The target is the tetracyclin repressor SlmA-like C-terminal domain-containing protein from Actinomycetes.

Target sequence: MRGSGRMAALQLIEAIDQHGAERVSQVRDVLVRHPDVRVQDLDVAAELVVGTVELNTHKLMATPHPVQVERVEKELVAMITRYLHGDR

Starting nanobody, numbered sequentially along the chain: QVKLQESGGGLVQPGESLTLSCAVSVRGAVIERAGWYRQAPGKQREMVASITILGITSYLDSVKGRFTVSRDNTKNTVKLQMNSLKPEDTAIYYCNADIYYDDEDNNYWGQGTQVTVSS

Predicted structure:
């Protein structure tokens, strides 16, 4: 469970790293390919994940500190992993 | 088995440019963090540039403005663009990465590629 959900979260974040009009559709494609994903609305989930990752990336880039970056990245991955799996 | 392979090293003149590339040997792996390190003869290995999964970069002060690290997620590679090369940049350059693959996180080093900037 943790491993497959973590792969989905990592692949979502990797897809968002590329700027462009296709980010949300690429994230949606990742979600569809992962059978452990338990979200009710894939389109909304993709937009929320993209928005959350982009906002936090911009904040980290504005005041970068290596330890803070690592801490935030780890928590983002964990948060997205839990969201995608639900409490199922 | 996951391996990292560097390429792009060589002999250049001061002021010239090189692009180093680091490729992951397996498909489906995710590079969570990657960095370029260098080691000149008789010196300790030092971090030159790094990039995270969010695309956040960090650089050694002496290369800032001259070197750029980037990711190409479609090819699962990390690149180091080295511009305005100086003799003090002469070293073996190593790729290091935290890679998630097969439900595990592991750290890997490449074998290194030589960069020589003649005087």
């Amino acid at each position: 469970m943790r491993g497959s959900g973590r792969m989905a979260a990592l692949q979502l974040i990797e897809a968002i790293d590329q700027h462009g009009a296709e980010r949300v559709s690429q994230v949606r494609d990742v979600l569809v390919r992962h059978p452990d994903v338990r979200v009710q609305d894939l389109d909304v989930a993709a937009e929320l994940v993209v928005g959350t990752v982009e906002l936090n990336t911009h904040k980290l880039m504005a005041t970068p500190h290596p330890v803070q970056v690592e801490r935030v990245e780890k928590e983002l991955v964990a948060m997205i992993t839990r969201y995608l799996h639900g409490d199922r | 088995q996951v391996k990292l392979q560097e390429s792009g090293g060589g002999l250049v003149q001061p002021g010239e440019s090189l692009t180093l590339s680091c490729a992951v040997s397996v498909r489906g792996a995710v590079i969570e963090r990657a960095g370029w390190y260098r080691q000149a003869p008789g010196k300790q290995r030092e971090m030159v540039a790094s990039i995270t999964i969010l695309g956040i970069t960090s650089y050694l002060d002496s290369v800032k403005g001259r070197f750029t690290v980037s990711r190409d997620n479609t090819k699962n590679t990390v690149k180091l663009q080295m511009n305005s090369l100086k003799p003090e940049d002469t070293a073996i350059y190593y790729c290091n990465a935290d890679i998630y693959y097969d439900d595990e996180d592991n750290n890997y080093w490449g074998q290194g590629t030589q960069v020589t900037v003649s005087s």

All structures and outcomes here are model-based predictions, and none has been tested experimentally.

## Round 1: Across three loops

True or false: I31->L/I53->F/L54->S/D105->L strengthens predicted binding.

Prediction: False; binding gets much weaker.

In the starting nanobody, I31 grazes target E14. In CDR2, I53 rests against target L10 and I13, and L54 against E73 and L76. In CDR3, D105 forms a salt bridge with target R6. The variant has no reliable pose, and the blame cannot be divided among four swaps.

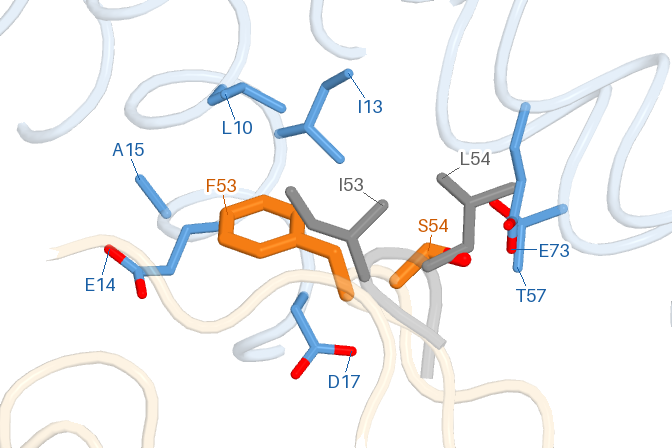
L54->S and I53->F, laid onto the earlier pose near target L10, I13 and E73, with old side chains gray, new ones orange and target residues blue. In every panel, a dashed line is a polar contact in that particular model; some don't hold up in repeat predictions, and the text doesn't count them.

## Round 2: Position 55

Would G55->R be a gain or a loss for predicted binding?

Prediction: A gain.

This CDR2 glycine only brushes target D17 and M61. Arginine reaches out to hydrogen-bond with the target backbone at E14 and I16, and binder V30 picks up M7. A long, positive donor plausibly suits this acidic end of a helix. The swap joins the best design so far.

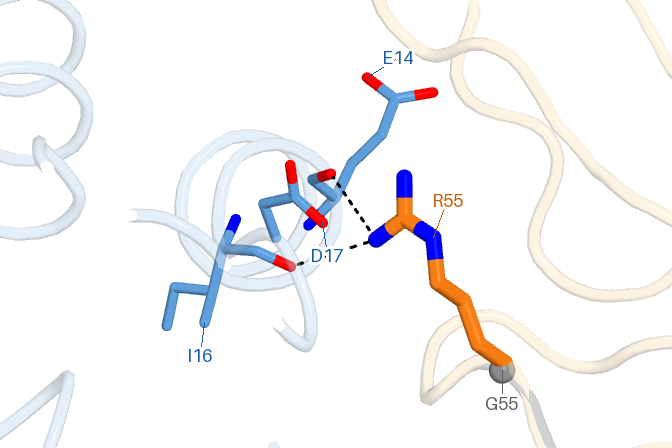
G55->R with target E14, I16 and D17.

## Round 3: Position 54

Is it true that L54->N would leave predicted binding unaffected?

Prediction: No, binding would drop sharply.

Leucine fits against target T57, E73 and L76, whereas asparagine makes only glancing contact with I13, V53, T57 and L76. The two side chains are similar in size, which suggests that a polar amide is a poor substitute for hydrocarbon in this largely greasy spot.

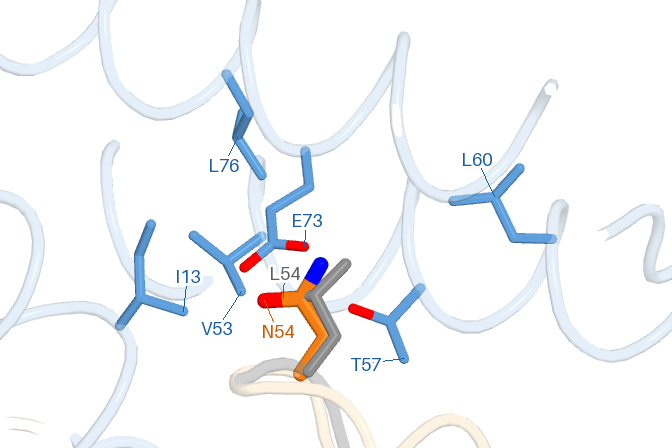
L54->N among target I13, V53, T57, E73 and L76.

## Round 4: Position 105

In what direction, if any, would D105->F move predicted binding?

Prediction: Downward, a long way.

The aspartate pairs with target R6. Phenylalanine cannot offer that negative charge, and no dependable pose emerges. The lost salt bridge is a likely cause, perhaps compounded by the ring's bulk.

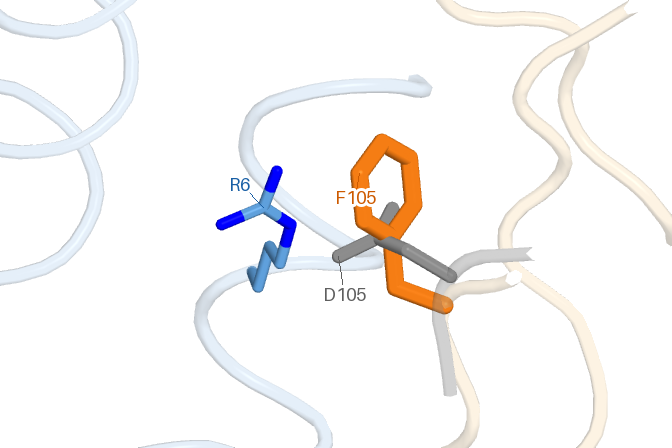
D105->F beside target R6.

## Round 5: CDR1 and CDR3

Would G28->V/V30->F/Y101->N/D103->P likely compromise the binder's predicted hold?

Prediction: Yes, it would likely loosen.

Binder F30 spreads beyond valine's partners, target M7 and L10, to Q11 and E14. Position 28 stays peripheral and 101 stays out of contact. Proline at 103, however, gives up aspartate's hydrogen bond to the target G3 backbone, and binder R55 and N73 lose their bonds to target backbone too. These losses may outweigh the wider packing.

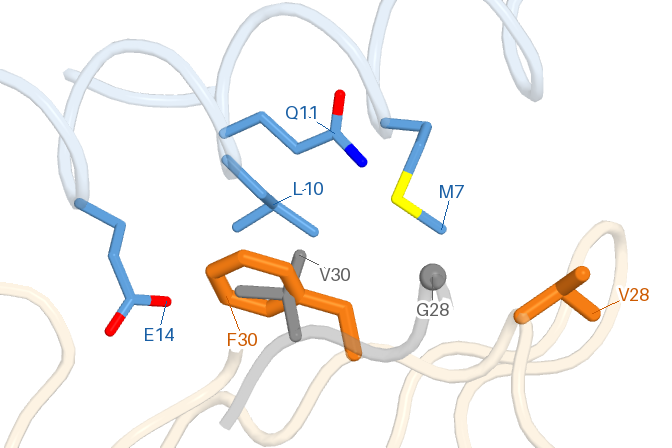
V30->F and G28->V near target M7, L10, Q11 and E14.

## Round 6: Larger side chains

True or false: I31->R/E32->W/I53->W/L54->W strengthens predicted binding.

Prediction: False; binding gets far weaker.

Binder E32, in CDR1, had a salt bridge with target R6 and leaned on L10, while I53 and L54 sat against the target's helices. With three tryptophans and an arginine, no convincing complex forms. Crowding is plausible, though no single swap can be held responsible.

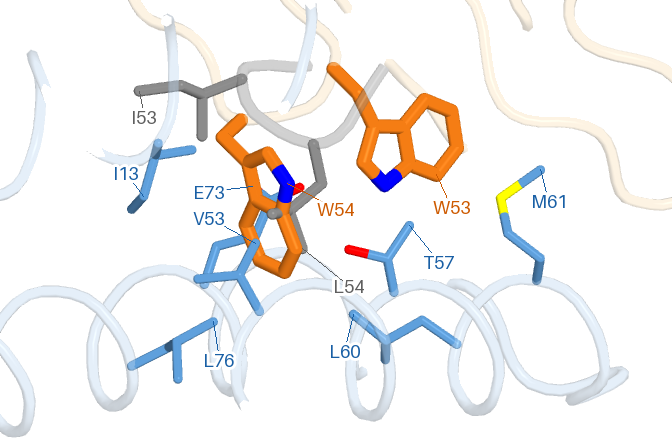
L54->W and I53->W near target I13, T57, E73 and L76.

## Round 7: Position 53

Would I53->R be a gain or a loss for predicted binding?

Prediction: A large loss.

Isoleucine covers target L10 and I13, and with arginine the binder finds no trustworthy pose. Although acidic target residues lie nearby, the immediate partners are hydrophobic and probably accommodate a long, charged side chain badly.

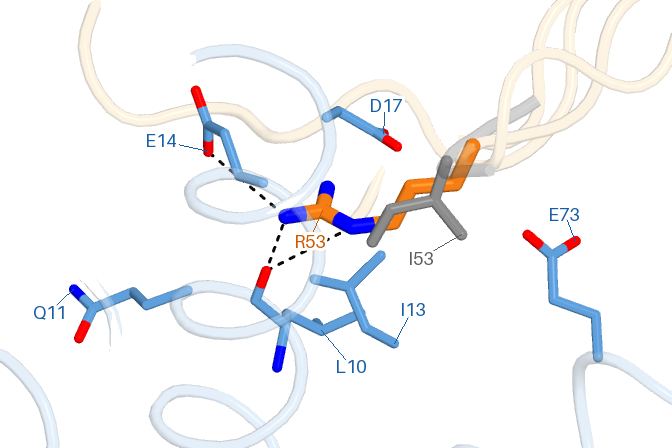
I53->R near target L10, I13, E14 and E73.

## Round 8: Back to 105

Is it true that D105->L would leave predicted binding unaffected?

Prediction: No, binding would drop.

Leucine merely skims target R6, where aspartate made a salt bridge. Elsewhere, binder R33 gains a salt bridge with target E73, while R55 loses its backbone hydrogen bonds. The setback is milder than with phenylalanine, but both results suggest that the negative charge matters.

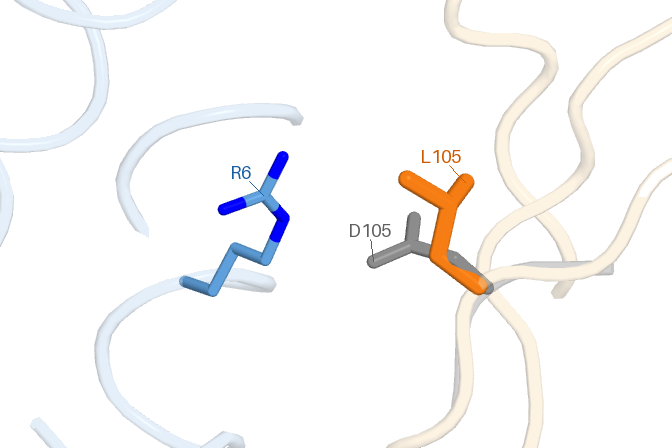
D105->L beside target R6.

## Round 9: CDR1 and CDR2

In what direction, if any, would A29->L/E32->G/I53->L/R55->I move predicted binding?

Prediction: Downward.

Binder L29 gains just a light touch on target E14. G32 abandons R6 and L10, L53 keeps I13 but misses L10, and I55 rests on D17 without arginine's hydrogen bonds. The salt bridge from framework R71 to target E14 also goes. A few new contacts elsewhere apparently cannot offset these combined losses.

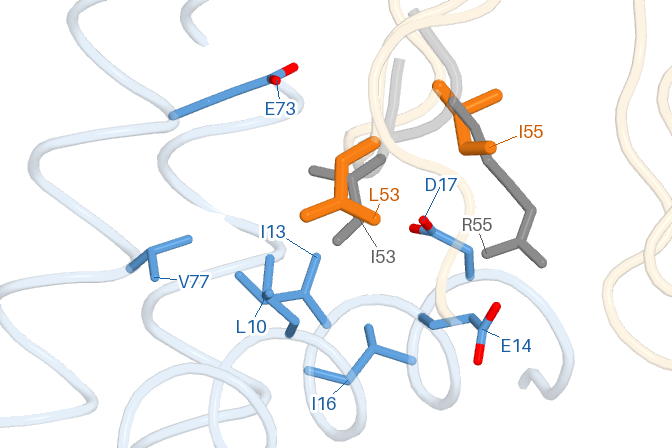
I53->L and R55->I near target L10, I13, E14 and D17.

## Round 10: Positions 28, 57 and 58

Would G28->N/T57->P/S58->N likely compromise the binder's predicted hold?

Prediction: Unlikely; the hold would probably tighten.

Binder T57 and S58, in CDR2, had no lasting contacts. Now P57 nestles against target M61 and N58 brushes P66, while N28 remains marginal near M7. Binder R55 loses its bond to target I16. Proline may help by adding nonpolar contact and stiffening the loop, but it is not tested alone. All three swaps carry forward.

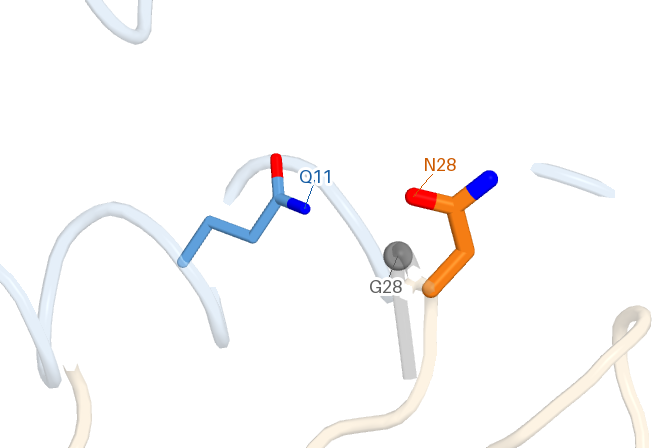
G28->N near target Q11.

## Round 11: Position 52

True or false: T52->N strengthens predicted binding.

Prediction: False; binding is essentially unchanged.

In this CDR2 position, threonine and asparagine both lie against target E73 and hydrogen-bond to it, so either small donor seems adequate. Binder I53 and I56 add some packing and D103 loses some. The best design so far keeps threonine.

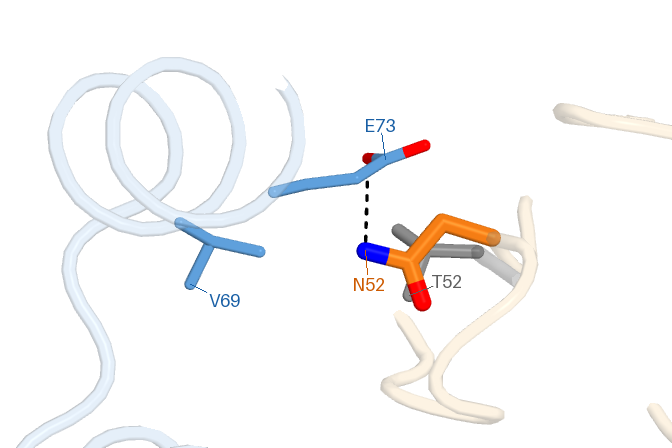
T52->N with target V69 and E73.

## Round 12: Back to 55

Would R55->G be a gain or a loss for predicted binding?

Prediction: A loss.

In the best design so far, R55 lies along target D17 and forms a salt bridge with it. Glycine hardly reaches D17, and binder I53 loses contact with E14. This reversal supports round 2: arginine appears useful here, even though its exact partners vary between designs.

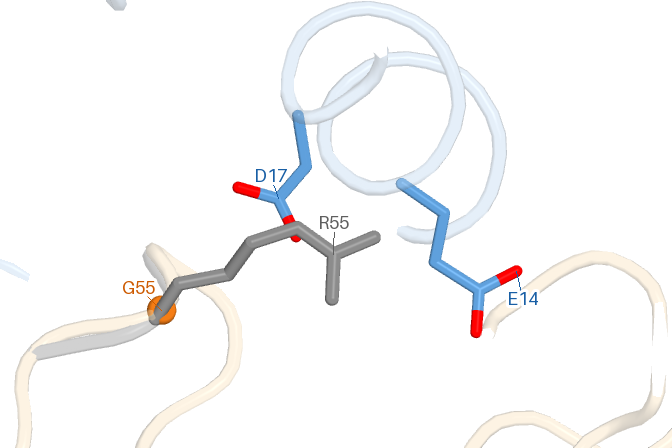
R55->G near target E14 and D17.

## Round 13: Position 102

Is it true that D102->N would leave predicted binding unaffected?

Prediction: Yes, essentially unaffected.

Neither residue makes sustained contact with the target from this CDR3 position. Unlike the charge on binder D105, this one has no steady partner, which probably makes it dispensable. The swap is not kept.

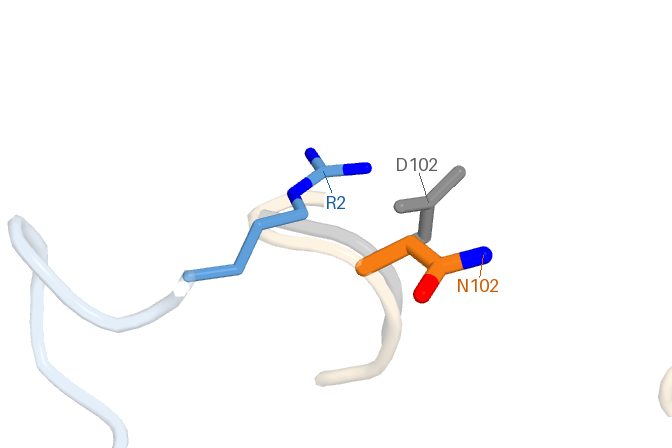
D102->N near target R2.

## Round 14: Positions 32, 100 and 102

In what direction, if any, would E32->T/Y100->F/D102->N move predicted binding?

Prediction: No direction; it stays about where it is.

Binder T32 keeps contact with target L10 but gives up the salt bridge to R6. In CDR3, F100 covers target R6, M7 and L10 just as tyrosine did, and N102 stays clear. The glutamate's charge and tyrosine's hydroxyl seem expendable together, perhaps because binder D105 remains available to R6. None of the swaps is adopted here.

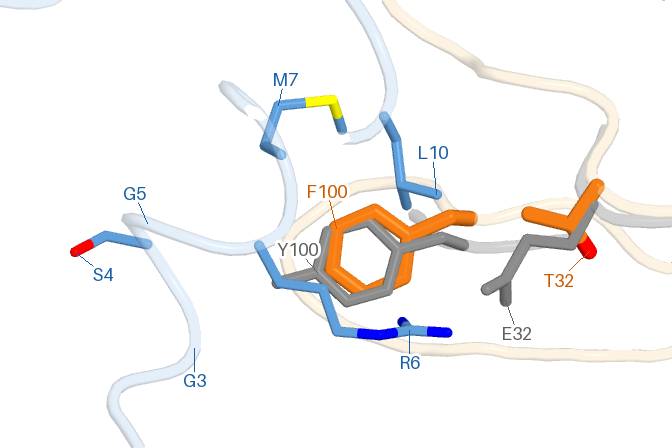
Y100->F and E32->T near target R6, M7 and L10.

## Round 15: Positions 32, 52 and 100

Would E32->T/T52->N/Y100->F likely compromise the binder's predicted hold?

Prediction: Unlikely; the hold probably stays the same.

Again binder T32 keeps target L10 without the R6 salt bridge. N52 preserves the hydrogen bond to target E73, and F100 adds G3 to tyrosine's packing partners. Binder I53 and I56 gain contacts while V30 loses one. The changes seem to balance, and the best design so far stands.

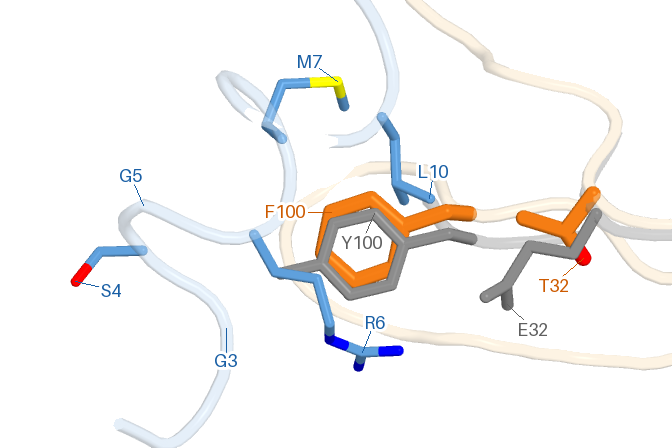
Y100->F and E32->T with target G3, R6, M7 and L10.

## Round 16: CDR2 and CDR3

True or false: L54->A/R55->I/P57->R/Y100->L strengthens predicted binding.

Prediction: False; binding weakens greatly.

All four original residues touch the target: L54 at T57, E73 and L76, R55 at D17, P57 at M61, and Y100 at R6, M7 and L10. The variant yields no credible pose. That fits the earlier sensitivity of positions 54 and 55, without isolating either.

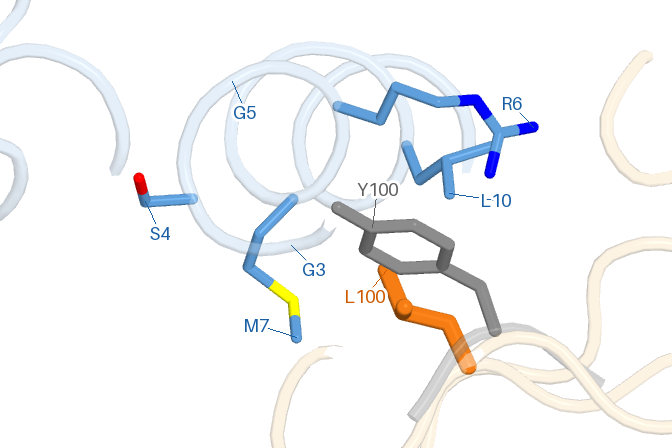
Y100->L near target R6, M7 and L10.

## Round 17: Back to 53

Would I53->V be a gain or a loss for predicted binding?

Prediction: Neither one.

One carbon shorter, valine keeps target I13 but lets go of L10 and E14. Its binder neighbor L54 now also meets I13, which may compensate. A compact, branched hydrophobe seems sufficient where arginine was not tolerated. Isoleucine stays.

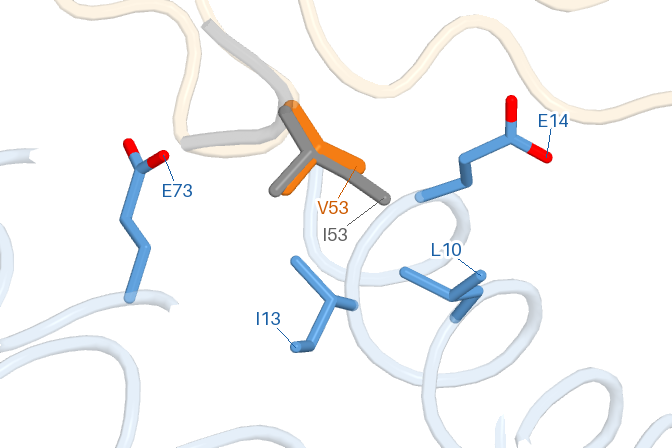
I53->V near target L10, I13 and E14.

## Round 18: Positions 33, 56 and 100

Is it true that R33->A/I56->M/Y100->W would leave predicted binding unaffected?

Prediction: No, binding would drop steeply.

Beforehand, binder R33 hovers by target E70 and E73, I56 fits against L60, M61 and V69, and Y100 covers R6, M7 and L10. Afterward there is no reliable pose to inspect. Removing a positive charge or reshaping either packing residue could each contribute.

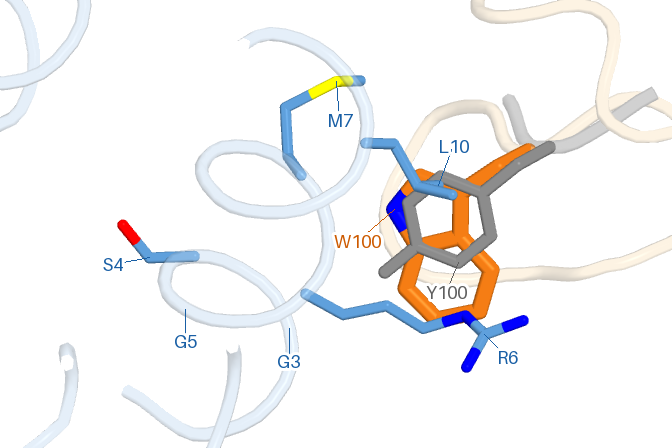
Y100->W near target R6, M7 and L10.

## Round 19: Positions 32, 52, 100 and 101

In what direction, if any, would E32->T/T52->N/Y100->F/Y101->Q move predicted binding?

Prediction: Upward, and all four swaps are kept.

Binder T32, N52 and F100 make the same contacts as in round 15. The only added swap is Y101->Q, so it appears to tip the balance in this combination. Yet Q101 only grazes target M7, where tyrosine had no steady contact. Binder N58 settles onto target P66, and R71 loses its salt bridge with E14. These contacts do not clearly explain the gain.

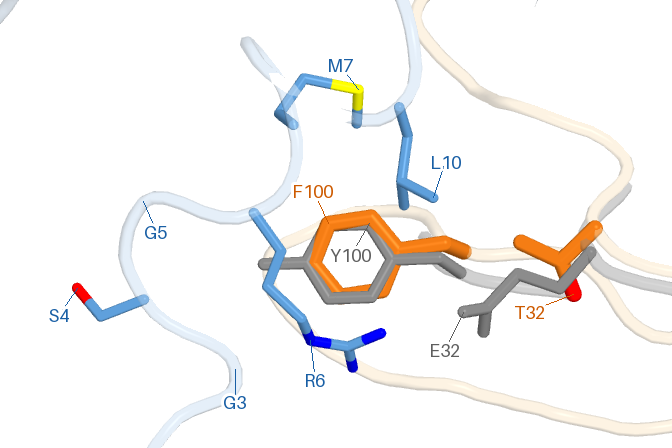
Y100->F and E32->T beside target G3, R6, M7 and L10.

## The final design

The best design overall comes from round 19 and carries G28->N/E32->T/T52->N/G55->R/T57->P/S58->N/Y100->F/Y101->Q. It is predicted to bind far better than the start, with moderate confidence in the modelled interface.

Final sequence: QVKLQESGGGLVQPGESLTLSCAVSVRNAVITRAGWYRQAPGKQREMVASINILRIPNYLDSVKGRFTVSRDNTKNTVKLQMNSLKPEDTAIYYCNADIFQDDEDNNYWGQGTQVTVSS

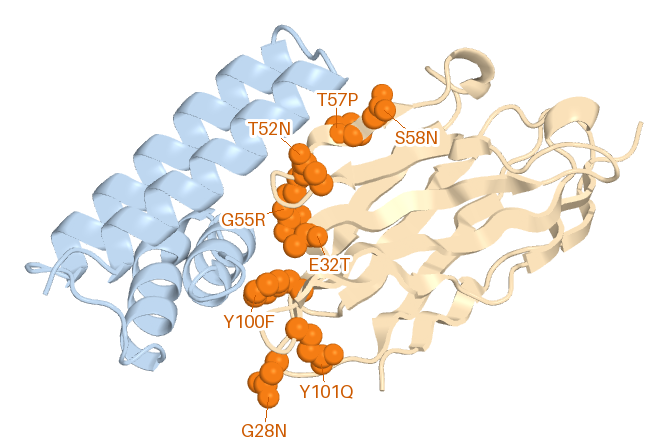
The final complex, with the target pale blue, the binder pale orange and side chains that differ from the start as orange spheres.

## What this target wants

The predictions favor a compact hydrophobic core in CDR2: isoleucine or valine at binder position 53 against target I13, and leucine at 54 against E73 and L76. Binder I56 extends this patch to target L60, M61 and V69, joined by P57 on M61. On the target helix carrying R6, M7 and L10, tyrosine or phenylalanine at binder 100 provides the cover, with V30 and T32 also meeting L10.

Around that packing, they favor matched polar partners: arginine at binder 55 for target D17, aspartate at 105 for R6, and threonine or asparagine at 52 to hydrogen-bond with E73. Binder R33 also pairs with E73 in the final model. Glutamine at 101 is favored alongside T32, N52 and F100, for unclear reasons.

The clearest things to avoid are arginine at binder 53, asparagine at 54, glycine at 55 and a hydrophobic replacement at 105, since each lowers predicted binding on its own. Large aromatics at 53 and 54, and leucine or tryptophan at 100, also look risky, though they appear only alongside other swaps.